# Mutating a nanobody against a TerB family protein

The target is a TerB family tellurite resistance protein from Bacteroidaceae.

Target sequence: MIFTGQELSAILKMAMAIAASDGHISSEETALMAIELMRFGVDEEKTKIISSKAANLDFAEACVTISKMTNEEKKYVTAYLGTIICADGKIEDSEIKTWALVTTICDLPKMSLREAIELMGKL

Starting nanobody, numbered sequentially rather than by an antibody scheme: DVQLVESGGGLVQPGGSLRLSCAASESIFSRKYWAWYRQGPGEQRELVAVISYDGIIYYADSVKGRFTISRDNAKNMVYLLMSNLRPEDTAVYYCNRLKGEPWGQGTQVTVSS

Predicted complex (target, then binder):
Amino acid sequence: MIFTGQELSAILKMAMAIAASDGHISSEETALMAIELMRFGVDEEKTKIISSKAANLDFAEACVTISKMTNEEKKYVTAYLGTIICADGKIEDSEIKTWALVTTICDLPKMSLREAIELMGKL
Amino acid sequence: DVQLVESGGGLVQPGGSLRLSCAASESIFSRKYWAWYRQGPGEQRELVAVISYDGIIYYADSVKGRFTISRDNAKNMVYLLMSNLRPEDTAVYYCNRLKGEPWGQGTQVTVSS
Repeated sequence: MIFTGQELSAILKMAMAIAASDGHISSEETALMAIELMRFGVDEEKTKIISSKAANLDFAEACVTISKMTNEEKKYVTAYLGTIICADGKIEDSEIKTWALVTTICDLPKMSLREAIELMGKL
Repeated sequence: DVQLVESGGGLVQPGGSLRLSCAASESIFSRKYWAWYRQGPGEQRELVAVISYDGIIYYADSVKGRFTISRDNAKNMVYLLMSNLRPEDTAVYYCNRLKGEPWGQGTQVTVSS
């Protein structure tokens, strides 16, 4: 599965929205996001570029970009955003609510956190 | 609750090396991200390195090129190989799941000039 830089920036925008739902992005959430970008072959230099684009990207533009993805791509995006919530062992209520909101607004498929973890483990 | 046992710390000269070990009691979430943190005197605990289930690694800028994190999923072990140690690396080192609780006792690393 391959994403464009624009698509990765949109995905990262939503990850930031979920991670920052309690007021700021922790060093742990930063590390988690960086690891997932590296999974898509994004080196450290490109990670900075994509992060900057994501920070400046309009939320509505990010939603439109994600909504145009294939169903297979959308499944992955939903699962990835879910792992932001649960891969670190703590689950914040605000993160769950924001994840549900993003999945609705971006026309993403619904899935449980258990399903998200299982899908990510297969990749 | 998760029980975490850090070991391998000690007193070392600048430029030296140490290998830290972390034994974890938790195995049900083998897909978790594991991390090393450190806390220097009078400082807040800071993230040092993270390793994903599938071996993708993040390092804090302060330790890049000097520290290596690794994991053994079969043994529920996480390691931190520290090389070219400097006095600034003096701290109690802790392992945990990323953002996890509770914390272990940690292992003291002292780099004396």

All structures and effects described here are model predictions, untested by experiment.

1. The first mutant combines L98Y and G100Y in the binder's CDR3, where L98 rests against target E28 and G100 grazes target D88. It ranks about level with the start, which remains the baseline. Y98 reaches target E28, A87 and L123, and the tyrosines hydrogen-bond to the backbone of target E28 and C86. There seems to be room for rings here, but the extra contacts bring no predicted gain.

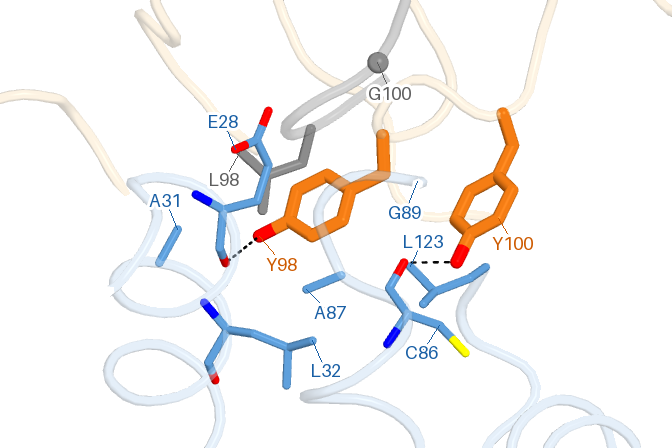
L98Y and G100Y near target E28, C86 and A87, with old side chains in gray, new ones in orange and target residues in blue. Here and below, any dashes link polar atoms that lie close in one sampled model; the text counts only contacts that most of the models share.

2. R31T in CDR1 and R97T in CDR3 replace arginines that touch target G121 and, faintly, D88. This mutant is expected to be a stronger binder and becomes the baseline. Neither threonine holds a contact, but binder K32 now meets target M120, near the like-charged R39, and binder L98 meets target L32. Shorter side chains may let their neighbors settle, although binder Y33 loses its hydrogen bond to target R39.

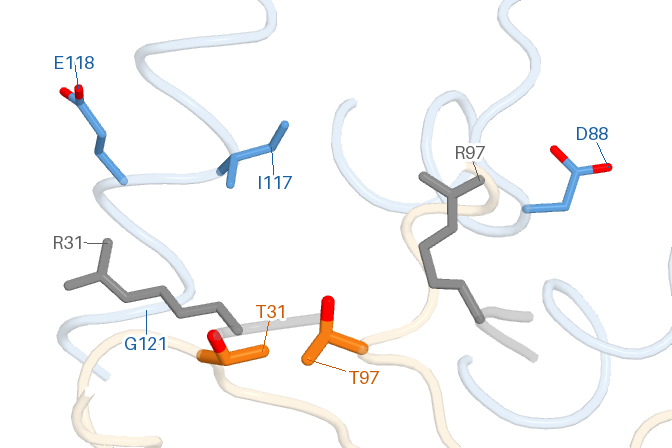
R31T and R97T with target D88, I117 and G121.

3. D54T and I56T alter CDR2, where D54 forms a salt bridge with target R39 and I56 lies against target I35, M38 and R39. The predicted effect is negative. T54 still hydrogen-bonds to R39, and T56 keeps I35 and M38. Losing the charge pair, putting a polar group on a greasy patch, or both could explain the drop.

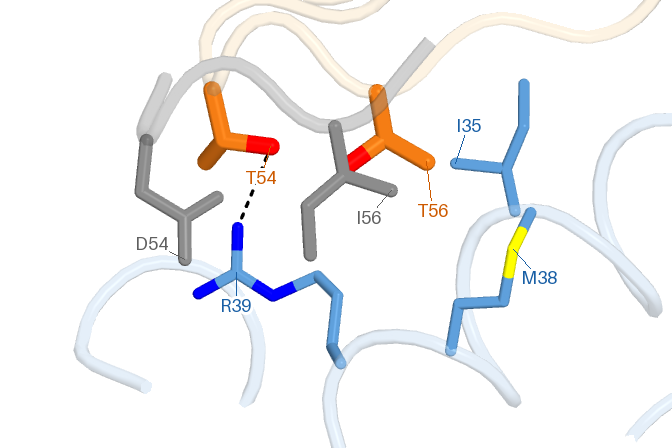
D54T and I56T with target I35, M38 and R39.

4. L98K and G100H change a leucine that touches target L32 and a glycine that skims target D88 and G89. The mutant ranks much lower. H100 hydrogen-bonds to the backbone of G89, but K98 finds no lasting partner. Giving up a hydrophobic contact for an unpaired charge is a plausible cause, though the histidine may contribute.

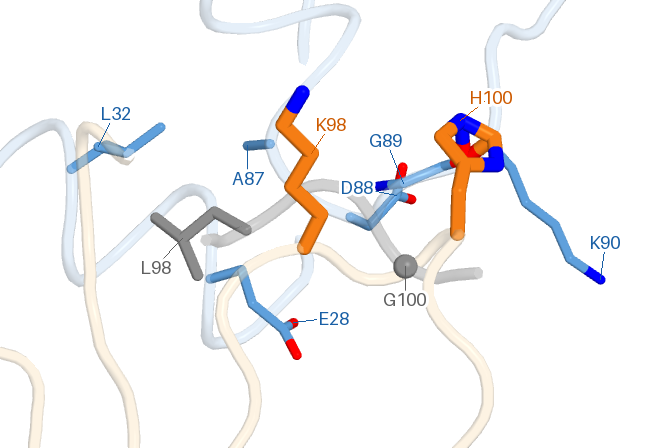
L98K and G100H with target L32, D88 and G89.

5. F29Y changes a CDR1 residue that just brushes target G121, and V50M a CDR2 residue resting on target I35. The mutant ranks higher, and both mutations join the baseline. Y29 stays peripheral, while M50 spans target E28, A31 and I35, and binder Y33 gains target T83. Methionine's longer reach along the helix is the likelier explanation, though it is not tried alone.

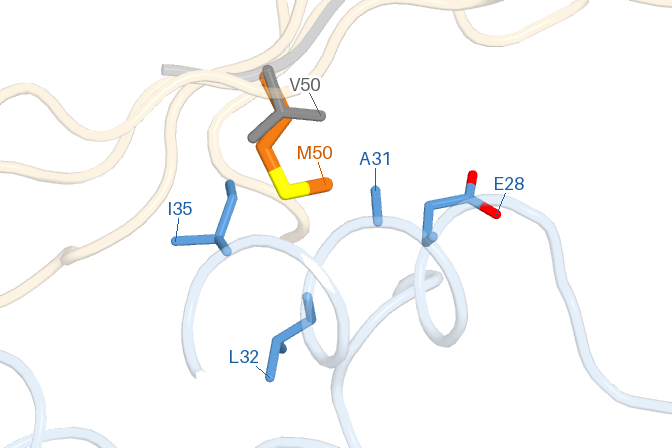
V50M with target E28, A31 and I35.

6. K32S and Y33N shorten adjacent CDR1 residues. K32 touches target M120 and G121 and hydrogen-bonds to the backbone of M120 and L123. Y33 lies against target L32, I35 and T83 and hydrogen-bonds to E36. A much weaker binder is expected. S32 loses hold of the target and N33 only grazes L32, so these small side chains probably cannot span the gap.

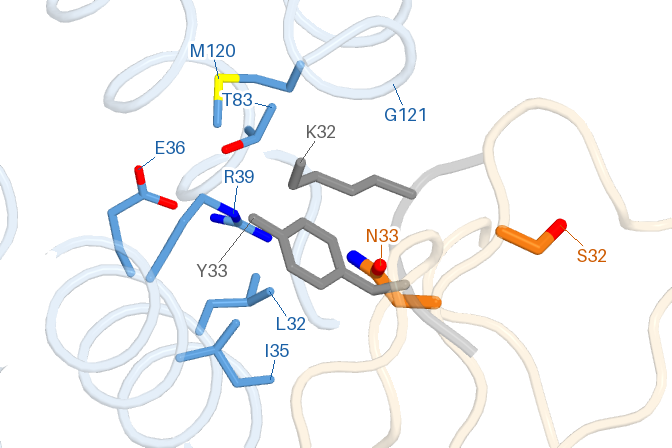
K32S and Y33N with target L32, I35, E36 and M120.

7. Y29E acts at the fringe near target G121, while D54Y replaces the salt-bridge partner of target R39. The predicted effect is strongly negative, and the model cannot place the nanobody reliably. With no contacts to trust, the best guess is the loss of the charge pair, perhaps worsened by tyrosine's bulk.

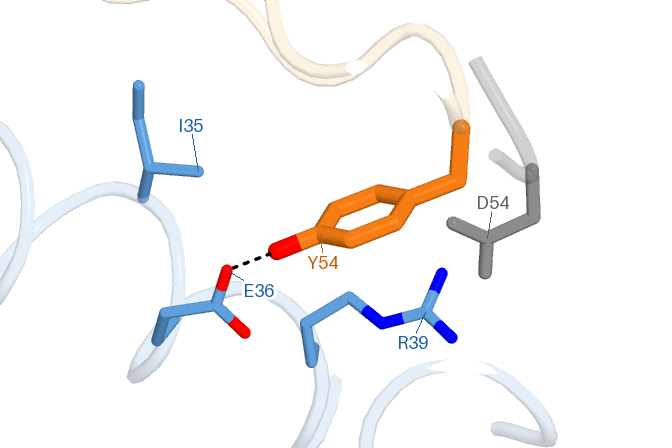
D54Y with target I35, E36 and R39.

8. M50I and Y58F change CDR2 residues that share target A31 and I35, with M50 also reaching E28 and Y58 reaching A34. The mutant ranks far below the baseline. F58 keeps the tyrosine's contacts, whereas I50 retains only I35. That points to the shorter, branched isoleucine, although the missing hydroxyl at 58 could matter too.

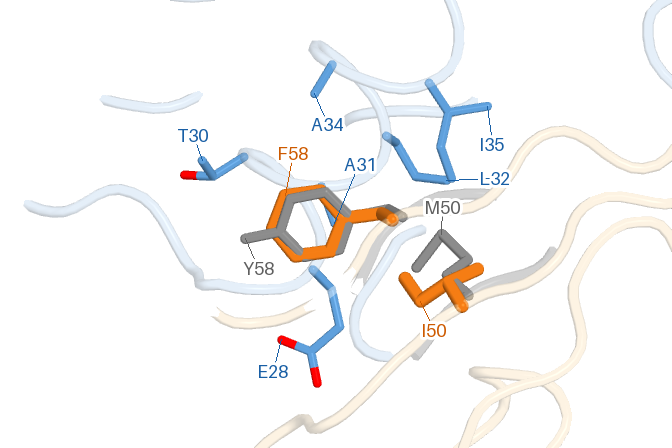
M50I and Y58F with target E28, A31, A34 and I35.

9. Y33Q replaces the ring lying among target L32, I35, E36 and T83, and D54W replaces the acid facing target R39. This is expected to be a much weaker binder. No dependable binding arrangement emerges. Glutamine lacks the ring's broad surface and tryptophan lacks the charge, so either could be responsible.

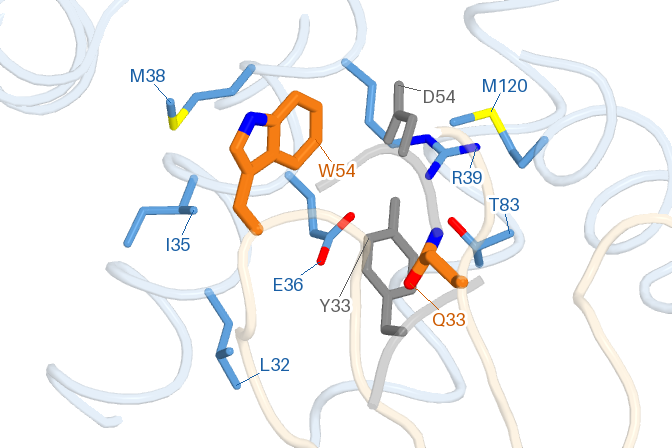
Y33Q and D54W with target L32, I35, E36 and R39.

10. Y33P changes the same tyrosine, alongside I57L at a CDR2 position in faint contact with target I35 and M38. The ranking falls sharply. P33 holds no contact, L57 just brushes M38, and binder K32 no longer rests on target M120. Proline probably both vacates the tyrosine's site and distorts the loop.

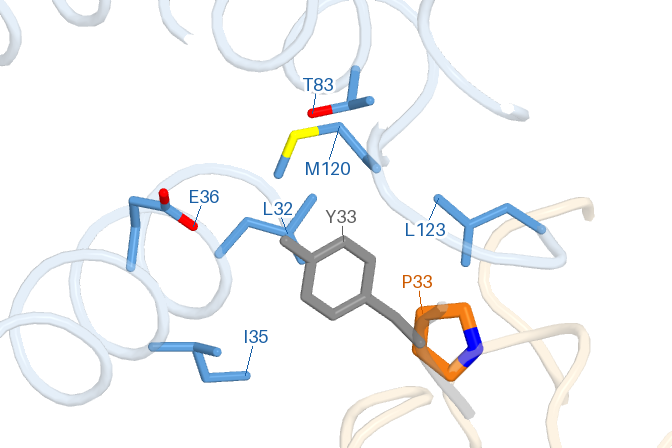
Y33P with target L32, I35, E36 and T83.

11. Y33P is now paired with Y58I, which replaces the ring covering target A31, A34 and I35. The predicted effect is heavily negative, and the nanobody's position becomes uncertain. Removing both rings likely strips too much cover from target I35, which they share.

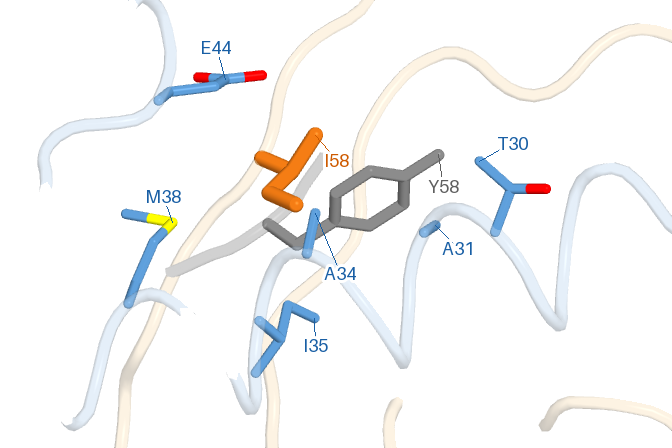
Y58I with target A31, A34 and I35.

12. I56V trims the side chain on target I35, M38 and R39, while L98F enlarges one that in this baseline touches target A87. The mutant ranks lower. V56 keeps its partners and F98 adds target E28 and L32, but binder Y37 loses its hydrogen bond to target E28 and binder Y33 loses target T83. The ring may nudge its neighbors, or valine may fill its site less well.

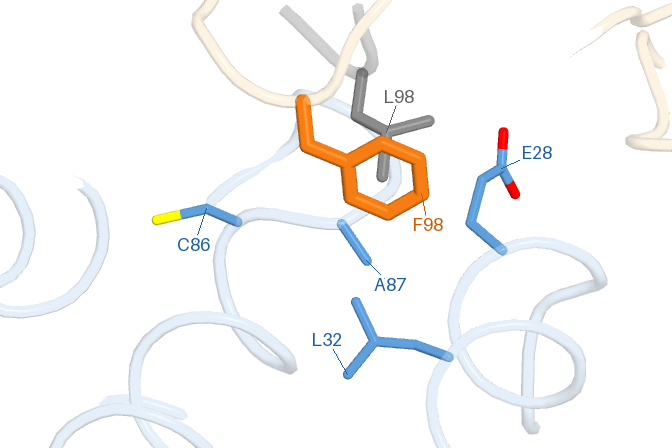
L98F with target E28, L32 and A87.

13. Y29E returns at the edge by target G121, this time with Y58H over target A31, A34 and I35. The predicted effect is neutral, and the baseline stays. E29 remains marginal, and H58 keeps A31 and I35, suggesting that a smaller polar ring can serve. The tolerance of Y29E here also points to D54Y as the problem in mutant 7.

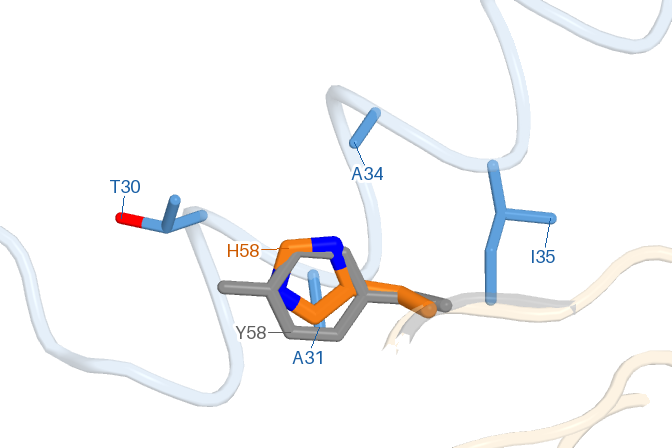
Y58H with target A31, A34 and I35.

14. Y33R puts a positive charge in place of the tyrosine bonded to target E36, and G100A adds a methyl group near target G89. The mutant is expected to bind much more weakly, and its placement is unreliable. Arginine could in principle pair with E36, but it probably substitutes poorly for a ring against target L32 and I35.

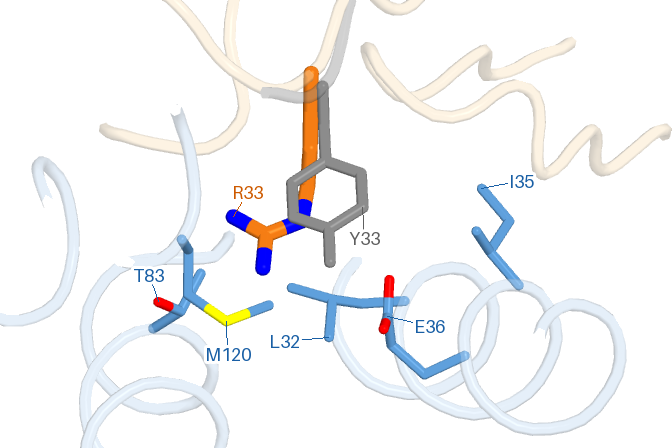
Y33R, overlaid on the baseline's pose, with target L32, I35 and E36.

15. Y33V and Y58L swap the tyrosines that share target I35 for aliphatic residues. The mutant ranks much lower, with no convincing placement on the target. Hydrophobicity alone seems insufficient, and ring shape or a polar group may matter at one or both positions.

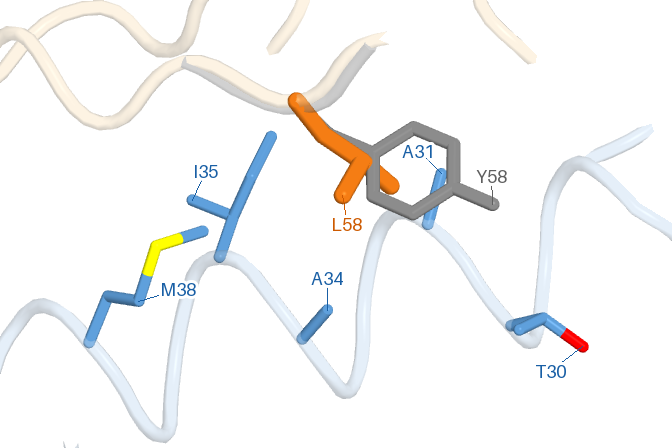
Y58L, overlaid on the baseline's pose, with target A31, A34 and I35.

16. Y33R again replaces the ring by target L32, I35 and E36, now with G100L beside target G89. The predicted effect is strongly negative. The nanobody shifts: R33 touches only L32 and forms no salt bridge with E36, while L100 stays marginal. As in mutant 14, losing the tyrosine is the likelier cause.

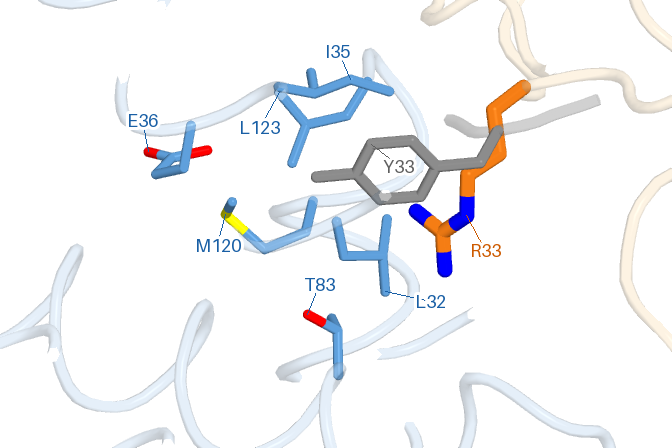
Y33R with target L32, I35 and E36.

17. S30R changes a CDR1 serine that grazes target I117, and K32S removes the lysine that engages target M120, G121 and L123. A far weaker binder is expected. Neither new residue keeps a contact, and binder Y33 loses target T83 while gaining a hydrogen bond to R39. The lysine's backbone bonds probably outweigh any repulsion from R39, though S30R may share the blame.

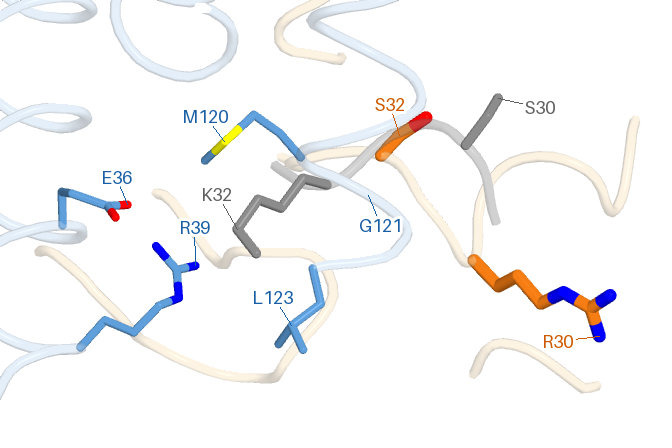
S30R and K32S with target R39, M120, G121 and L123.

The best design is mutant 5, carrying F29Y, R31T, V50M and R97T. It ranks far above the start, and its interface is predicted with confidence.

Final sequence: DVQLVESGGGLVQPGGSLRLSCAASESIYSTKYWAWYRQGPGEQRELVAMISYDGIIYYADSVKGRFTISRDNAKNMVYLLMSNLRPEDTAVYYCNTLKGEPWGQGTQVTVSS

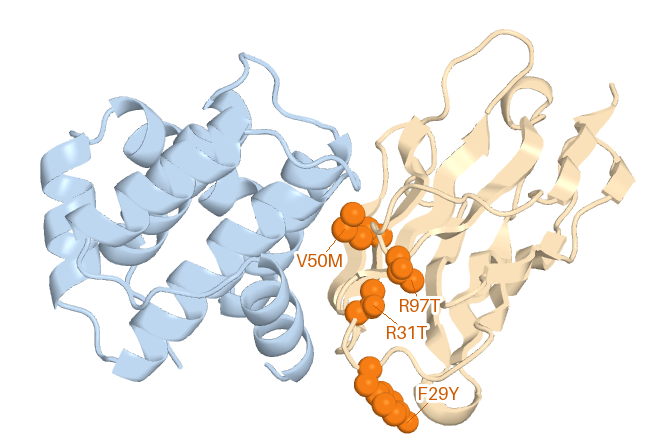
The final complex, with the target in pale blue, the binder in pale orange and side chains that differ from the start as orange spheres.

The predictions favor a binder that covers the target's helical face from E28 to R39, centered on I35. Because mutations come in pairs, preferences at single positions are inferences. The binder does best with tyrosine at 33, long and flexible methionine at 50, isoleucine at 56, and a ring with a polar group, tyrosine or histidine, at 58.

Around that core, the model favors binder D54 paired with target R39, binder K32 reaching the backbone of target M120 and L123, and leucine at 98 near target A87. Framework residues Y37, L47 and K64, never varied, meet target E28, S27 and E44 respectively. Binder position 29 appears tolerant, and threonines are favored over the arginine pair at 31 and 97.

The predictions argue against replacing Y33, shortening K32, removing the charge at 54 or putting lysine at 98. Enlarging CDR3 residues can add contacts, but brings no predicted gain in these mutants.